Biochemist: The target is a ferrous iron transporter FeoA-like domain-containing protein from Alphaproteobacteria: MRLTDLPLRQPAFVETIDWESLSSVEGQRLREFGLCEGASVEALHHGGLLGRGPLAVKIGRMTIAMRRTHAAAVEVSTGPQEAQA

The starting binder is an antibody Fv, numbered sequentially along each chain: VH: EVQLQESGPSLVKPSQTLSLTCSVTGDSVSNVARSWIRKFPGNKLEYMGYIDDSGNTNYHPSLKSRISITRDTSKNQYYLQLNSVTTEDTATYYCARYFIDYWGQGTSVTVSS VL: DIVLTQSPATLSVTPGDSVSLSCRASQSVGSELHWYQQKSHESPRLLIKYASTLMSGIPSRFSGSGSGTDFTLSINSVETEDFGMYFCQQQAILPLTFGGGTKLEIK

Computed backbone of the complex, before any changes:
């Protein structure tokens, strides 16, 4: 699922990133904040009026503001689940 | 280019602790989950556990009483410690990035008196 | 634990043949299944992630299909460098588990 579709406060892992949909400057900035395949991510809250502003995203231990168009370039999964009895 | 390299003893006596190091180059050890896998004689693979980018660990239930996975970000390394080994722990041990997308070369460990 | 059953255990083929390798899970793993190749004296190499996504640098003669419990790795026109062991691995439910492997060998 896209990071933009991930329920708020749901921990997930990055599966793939469409780096080509990002400018080289923005891609480098996101890499410097630790965005990569396998990184832990969590969408914390929407900003702006009616939740249309940037998405607050936790990447590992860092929290950054991501434009929704940039967050849409990130595919995530909730990772492996604990076995149920 | 990402590279992982296992190192440690090739022979360990029963009841001792097996300690292995994975040295990571081309990548930060703390940016993604880091795994240990072993291959037994007869080509059987076992996922032993991982340490995630936040430092939380998950271990195979059969190993959790005697396994420890740790890391040192200043050395860009992570470690396997397996206590109280037996001959059944004889295997080739691999470190791997993420859940299993890059593998080290593997290191052969024999547990024998 | 989720058991992954690979069949056949051994496939003997001539280069140029097309083959399919089966991996069956004891319960649904969705699409959280990966395929690895391991040649003699080498480390495993990830061929296909998430059932069907071919990894960069892997020849297009490799493909994967399936979801839930039944998965297939296909090799169209086997080449001599393809002989070796093939493993499936599930990432849906802890503990993560591997199949017993299929040996692809020259006839």
């Amino acid at each position: 699922m896209r990071l933009t579709d991930l329920p708020l406060r749901q921990p997930a892992f990055v599966e793939t990133i469409d780096w080509e949909s990002l400018s080289s400057v923005e891609g480098q900035r996101l890499r410097e904040f630790g965005l990569c395949e396998g990184a832990s991510v969590e969408a914390l809250h929407h900003g702006g009026l009616l939740g249309r502003g940037p998405l607050a995203v936790k990447i590992g231990r860092m929290t950054i503001a991501m434009r929704r168009t940039h967050a849409a370039a990130v595919e995530v999964s909730t990772g492996p689940q604990e076995a149920q009895a | 280019e990402v590279q992982l390299q296992e190192s440690g003893p090739s022979l360990v006596k029963p009841s001792q602790t097996l300690s292995l190091t994975c040295s990571v180059t081309g990548d930060s050890v703390s940016n993604v989950a880091r795994s240990w896998i072993r291959k037994f004689p007869g080509n059987k693979l076992e996922y032993m556990g991982y340490i995630d980018d936040s430092g939380n660990t998950n271990y195979h239930p059969s190993l959790k009483s005697r396994i420890s996975i740790t890391r040192d970000t200043s050395k860009n390394q992570y470690y396997l410690q397996l206590n109280s080994v037996t001959t059944e722990d004889t295997a080739t041990y691999y470190c791997a990035r993420y859940f299993i997308d890059y593998w080290g070369q593997g290191t052969s460990v024999t547990v024998s008196s | 634990d989720i058991v992954l059953t690979q069949s056949p255990a051994t496939l003997s083929v001539t280069p140029g043949d097309s083959v399919s390798l089966s991996c069956r899970a004891s319960q649904s793993v969705g699409s959280e299944l990966h395929w690895y190749q391991q040649k003699s004296h080498e480390s495993p190499r990830l061929l296909i992630k998430y059932a069907s996504t071919l990894m960069s640098g892997i020849p297009s003669r490799f493909s994967g299909s399936g979801s839930g419990t039944d998965f297939t790795l296909s090799i169209n026109s086997v080449e001599t460098e393809d002989f070796g062991m093939y493993f499936c691995q599930q990432q849906a439910i802890l503990p993560l588990t591997f199949g017993g492997g299929t040996k692809l060998e020259i006839k």

Where does it sit?

Structural biologist: On target strand residues F13 to T16, G38 to S40 and S77, and loop residues including C36, E37 and T78 to A83. These structures, like every change in binding, come from computation rather than measurement.

Biochemist: The first trial pairs heavy-chain V32E with light-chain Y50K. The valine rests against target G38, the tyrosine against target E15. Would this be a stronger or weaker candidate?

Structural biologist: Far weaker, the prediction suggests, so the starting design remains the parent, the one being edited. The variant has no reliable placement. Burying new charges may be costly, but I cannot separate the replacements.

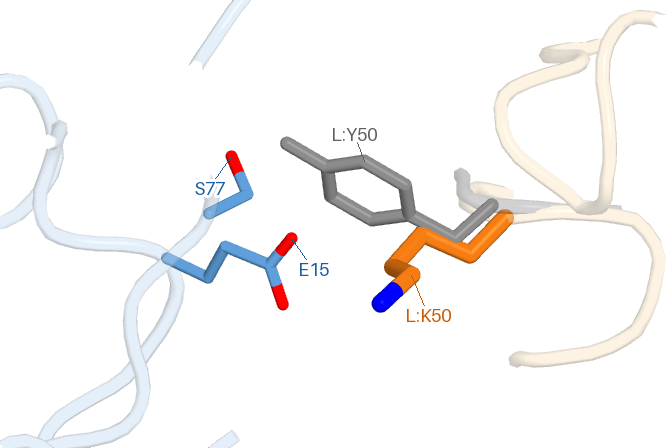
Light-chain Y50K overlaid on the parent's pose, with the old side chain gray, the new one orange, and target E15 and S77 blue. These views use one predicted model apiece and draw its polar contacts as dashes; the description keeps to bonds found in a majority of the models.

Biochemist: Next comes heavy-chain D53N with light-chain L96Y. The aspartate hydrogen-bonds to target S40's side chain and backbone; the leucine touches target P80. Which way does binding move?

Structural biologist: Sharply downward, as modelled. The new contacts are uncertain. Asparagine changes the hydrogen-bonding pattern and tyrosine could crowd the proline, so either might be responsible.

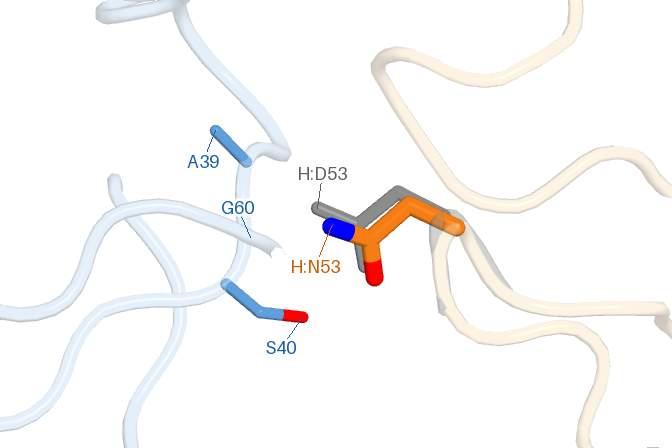
Heavy-chain D53N overlaid on the parent's pose near target A39, S40 and G60.

Biochemist: Consider light-chain K49T/L94R. The lysine forms a salt bridge with target E37. The leucine lies along target P80 to E82, sharing a backbone hydrogen bond with Q81. Is binding increased, decreased or unchanged?

Structural biologist: Predicted binding is greatly decreased, and no dependable arrangement emerges. Losing a charge pair, or putting a charge against proline's nonpolar ring, could explain it.

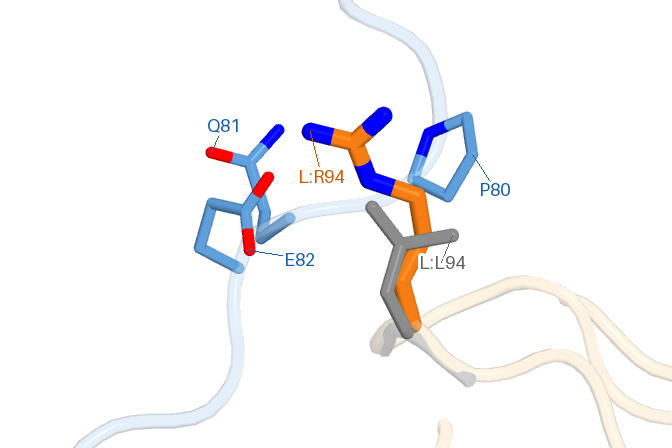
Light-chain L94R overlaid on the parent's pose beside target P80, Q81 and E82.

Biochemist: Heavy-chain Y98F with light-chain L96F alters residues touching target G38 and P80, respectively. Does that reduce the hold?

Structural biologist: Yes, the expected hold is much reduced. The complex is too uncertain to show whether the missing hydroxyl or the bulkier neighbour for target P80 matters more.

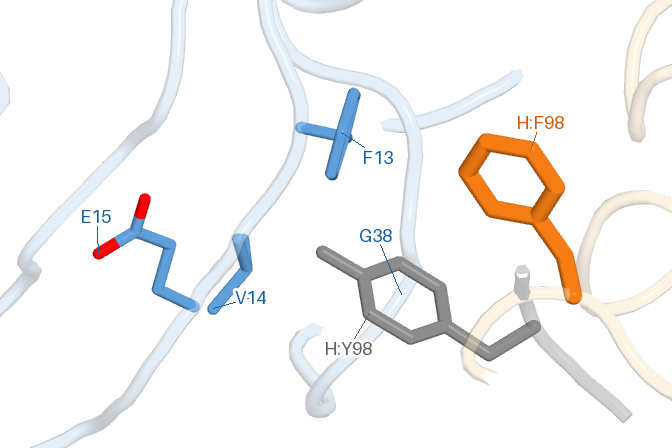
Heavy-chain Y98F with target F13, V14, E15 and G38.

Biochemist: Heavy-chain D53T alone replaces the aspartate bonded to target S40. Stronger or weaker?

Structural biologist: Neither; it is predicted to be about equivalent, and the parent stays. Threonine hydrogen-bonds to target S40's side chain and touches G60, but loses the bond to S40's backbone. A negative charge seems dispensable here.

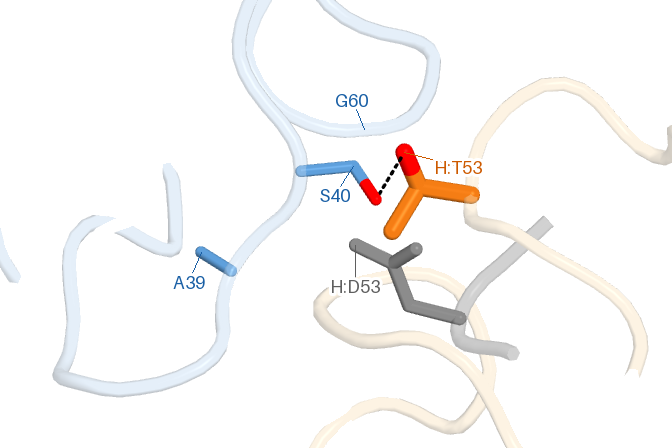
Heavy-chain D53T with target A39, S40 and G60.

Biochemist: In heavy-chain Y98F/D101Y, the original tyrosine touches target G38 and the aspartate sits near target E37. What direction does binding take?

Structural biologist: Upward: computed binding improves, and this becomes the parent. Heavy-chain F98 meets target F13 as well as G38, Y101 finds no steady partner, and heavy-chain R97 gains a hydrogen bond to target E37's backbone. Aromatic packing and relief of charge repulsion may both help. Since Y98F is tolerated here, suspicion for the earlier loss shifts toward light-chain L96F.

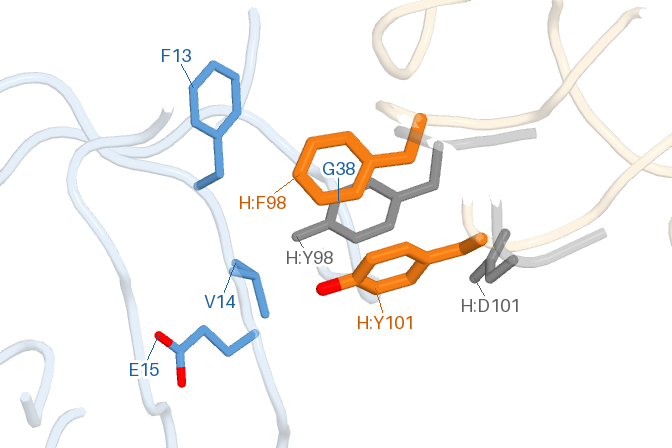
Heavy-chain Y98F/D101Y with target F13, V14, E15 and G38.

Biochemist: Heavy-chain F98L replaces that ring against target F13 and G38. How would you classify the effect?

Structural biologist: Decreased binding is predicted, so phenylalanine stays. Leucine reaches target F13 but not G38, suggesting that a broad, flat ring spans this patch better.

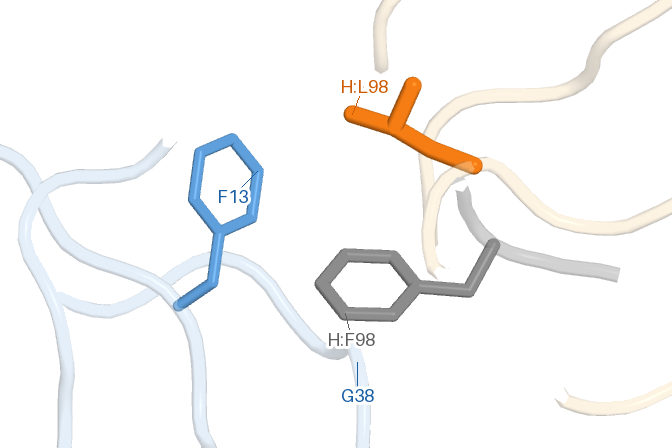
Heavy-chain F98L with target F13 and G38.

Biochemist: Take light-chain K49N/I93V. In this parent, the lysine pairs with target E37 and hydrogen-bonds to T16 and E15's backbone; the isoleucine touches target A83. Does the hold loosen?

Structural biologist: Yes, greatly, in the prediction. Valine still meets target A83, whereas asparagine only grazes E15. Losing lysine's reach and charge is the likelier cause, though this trial doesn't isolate it.

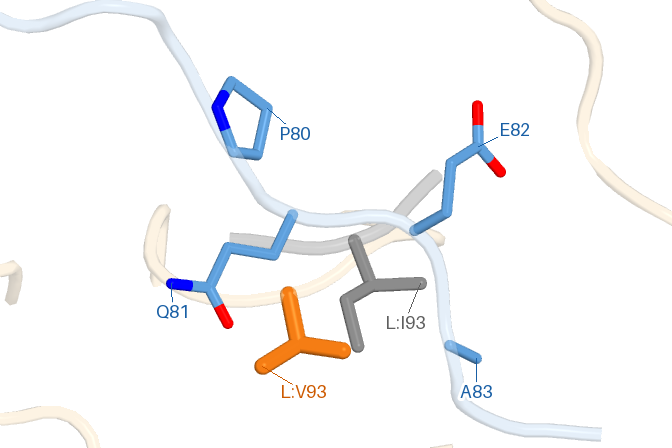
Light-chain I93V with target P80 to A83.

Biochemist: Now heavy-chain D53L with light-chain Y50K. The aspartate hydrogen-bonds to target S40; the tyrosine lies against target E15 and bonds to S77. A stronger or weaker candidate?

Structural biologist: Weaker, as modelled. Leucine touches target S40, and lysine forms a salt bridge with E15. Heavy-chain N31 also gains a backbone bond with target S40, and heavy-chain V32 reaches target A39. Apparently these gains don't repay the lost side-chain hydrogen bonds.

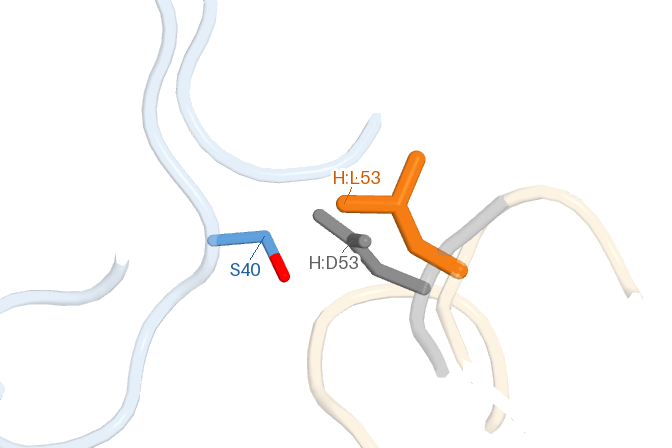
Heavy-chain D53L beside target S40, with the parent overlaid on the variant's pose.

Biochemist: Light-chain E32R reverses a negative charge close to target E15. Which way does binding go?

Structural biologist: Upward in the prediction, and the replacement is carried forward. Arginine hydrogen-bonds to target T78's side chain and backbone. The benefit probably comes from those bonds and reduced repulsion, since no salt bridge from the arginine to E15 appears.

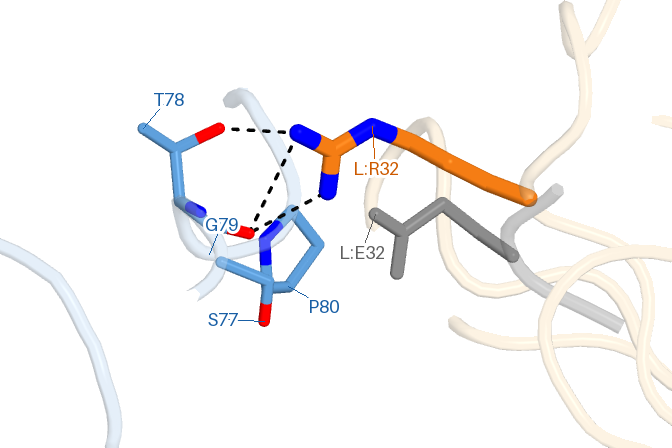
Light-chain E32R with target S77, T78, G79 and P80.

Biochemist: Heavy-chain Y102N comes with light-chain Y50K. The heavy-chain tyrosine hydrogen-bonds to target E37, the light-chain one to target E15 and S77. Increased, decreased or unchanged?

Structural biologist: Computed binding is greatly decreased. Asparagine has no lasting contact, lysine pairs with target E75, and heavy-chain F98 loses its packing against target V14, E15 and E37. The tyrosines may help seat their neighbours. Light-chain Y50K has accompanied losses with different partners, which makes it suspect without isolating it.

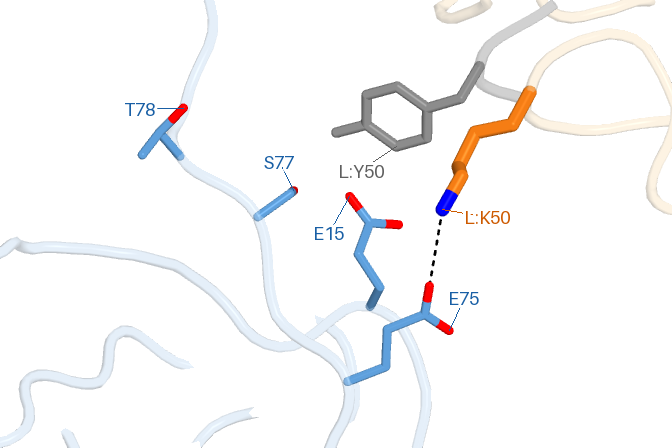
Light-chain Y50K with target E15, E75, S77 and T78.

Biochemist: What about heavy-chain Y101H with light-chain A92Q? The tyrosine now touches and hydrogen-bonds to target E15, while the alanine bonds backbone to backbone with target Q81. Is the hold reduced?

Structural biologist: Yes, a large reduction is expected. Histidine bonds to target E37 instead. Glutamine preserves the backbone bond, but light-chain Q91 loses contact with target P80. Either the departure from E15 or the disturbed packing could account for it.

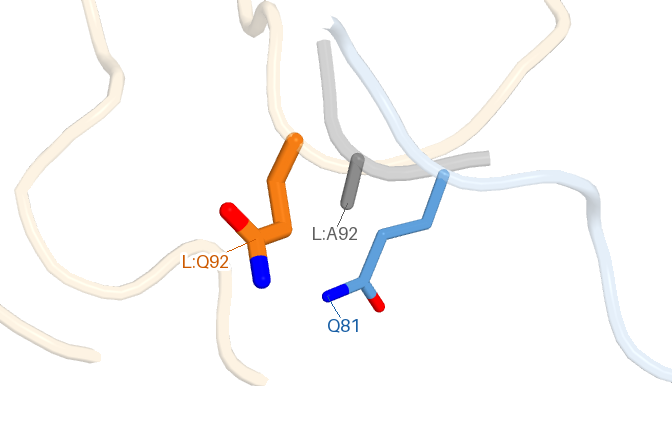
Light-chain A92Q with target Q81.

Biochemist: Next is heavy-chain A33L with light-chain A92Y. The heavy-chain alanine has no consistent contact; the light-chain one has that backbone bond to target Q81. Stronger or weaker?

Structural biologist: Stronger, by prediction, making this the parent. Leucine reaches target F13, and tyrosine rests against Q81 while keeping the backbone bond. Light-chain I93 takes over from L94 in packing against target Q81. Both larger side chains plausibly fill unused space, but neither can take sole credit.

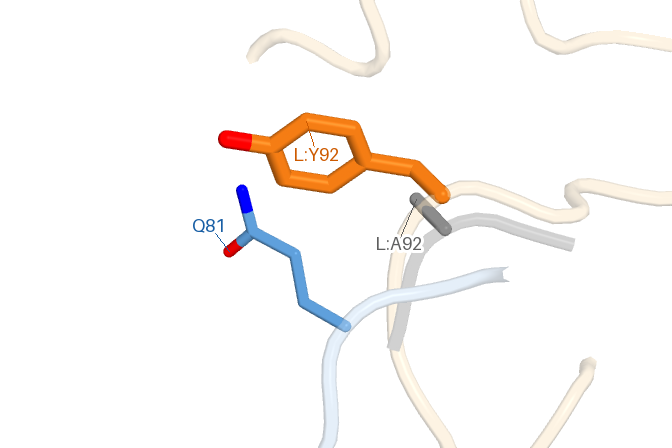
Light-chain A92Y with target Q81.

Biochemist: Heavy-chain Y101D with light-chain Y92D replaces the rings against target E15 and Q81, respectively. In which direction does binding change, if at all?

Structural biologist: Steeply downward, as computed. Heavy-chain D101 has no stable partner, and light-chain D92 keeps only its backbone bond. Heavy-chain R97 loses target E37, and heavy-chain F98 loses target V14 and E15. Gains elsewhere, including heavy-chain N58 bonding to target E82 and light-chain K49 pairing with target E37, don't compensate. Lost packing and added negative charge near an acidic surface are plausible causes.

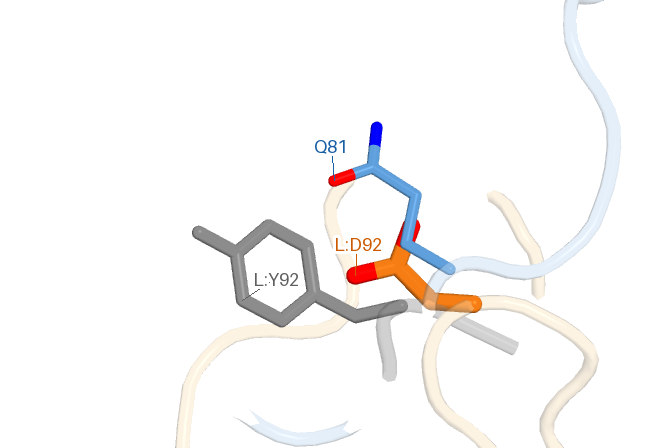
Light-chain Y92D with target Q81.

Biochemist: In heavy-chain V32Y/Y102K, the original valine touches target G38 and the original tyrosine hydrogen-bonds to target E37. How would you classify this one?

Structural biologist: Predicted binding is greatly decreased. Heavy-chain Y32 bonds to target G34's backbone and touches C36, G38 and A39, while heavy-chain D53 reaches target G60. However, heavy-chain K102 finds no steady partner, and F98 loses target V14, E15 and E37. The same packing disappears in the heavy-chain Y102N trial, suggesting that Y102 supports it.

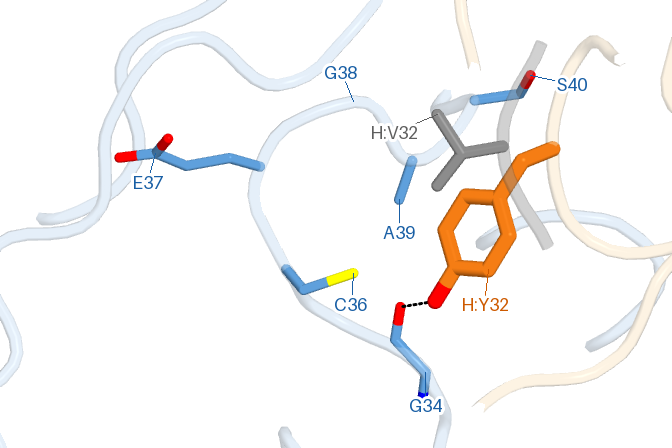
Heavy-chain V32Y with target G34 and C36 to S40.

Biochemist: Which design comes out best overall?

Structural biologist: The one carrying heavy-chain A33L/Y98F/D101Y and light-chain E32R/A92Y. It has a confidently modelled interface and is predicted to bind far better than the start: VH: EVQLQESGPSLVKPSQTLSLTCSVTGDSVSNVLRSWIRKFPGNKLEYMGYIDDSGNTNYHPSLKSRISITRDTSKNQYYLQLNSVTTEDTATYYCARFFIYYWGQGTSVTVSS VL: DIVLTQSPATLSVTPGDSVSLSCRASQSVGSRLHWYQQKSHESPRLLIKYASTLMSGIPSRFSGSGSGTDFTLSINSVETEDFGMYFCQQQYILPLTFGGGTKLEIK

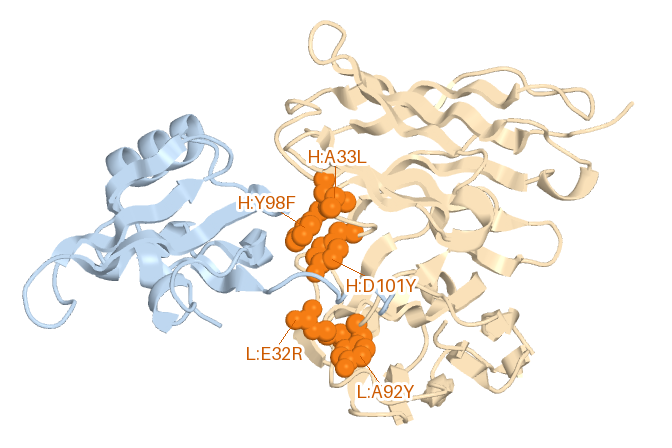
The whole final complex, with the target pale blue, the binder pale orange, and side chains that differ from the start as orange spheres.

Biochemist: So what does this target want from a binder?

Structural biologist: The predictions favor nonpolar cover over target F13, G38 and P80, supplied by heavy-chain V32, L33, F98 and F99 and light-chain L94 and L96. At heavy-chain 98, phenylalanine does better than leucine.

Around the acidic target residues E15 and E37, they favor hydrogen-bond donors with reach: tyrosines at heavy-chain 101 and 102 and light-chain 50, plus heavy-chain R97 and the framework residue light-chain K49. Along the target's T78 to Q81 loop, they favor arginine at light-chain 32 and backbone pairing through light-chain Y92 and L94. Heavy-chain 53 accepts aspartate or threonine, both bonding to target S40.

They argue against acidic side chains near the target's E15 and E37, shortening light-chain K49, and aromatic rings at light-chain 96, though most of that evidence comes from paired replacements. Positive charge alone seems insufficient: every variant trading an interface tyrosine for lysine is predicted to bind less well, even when a new salt bridge forms.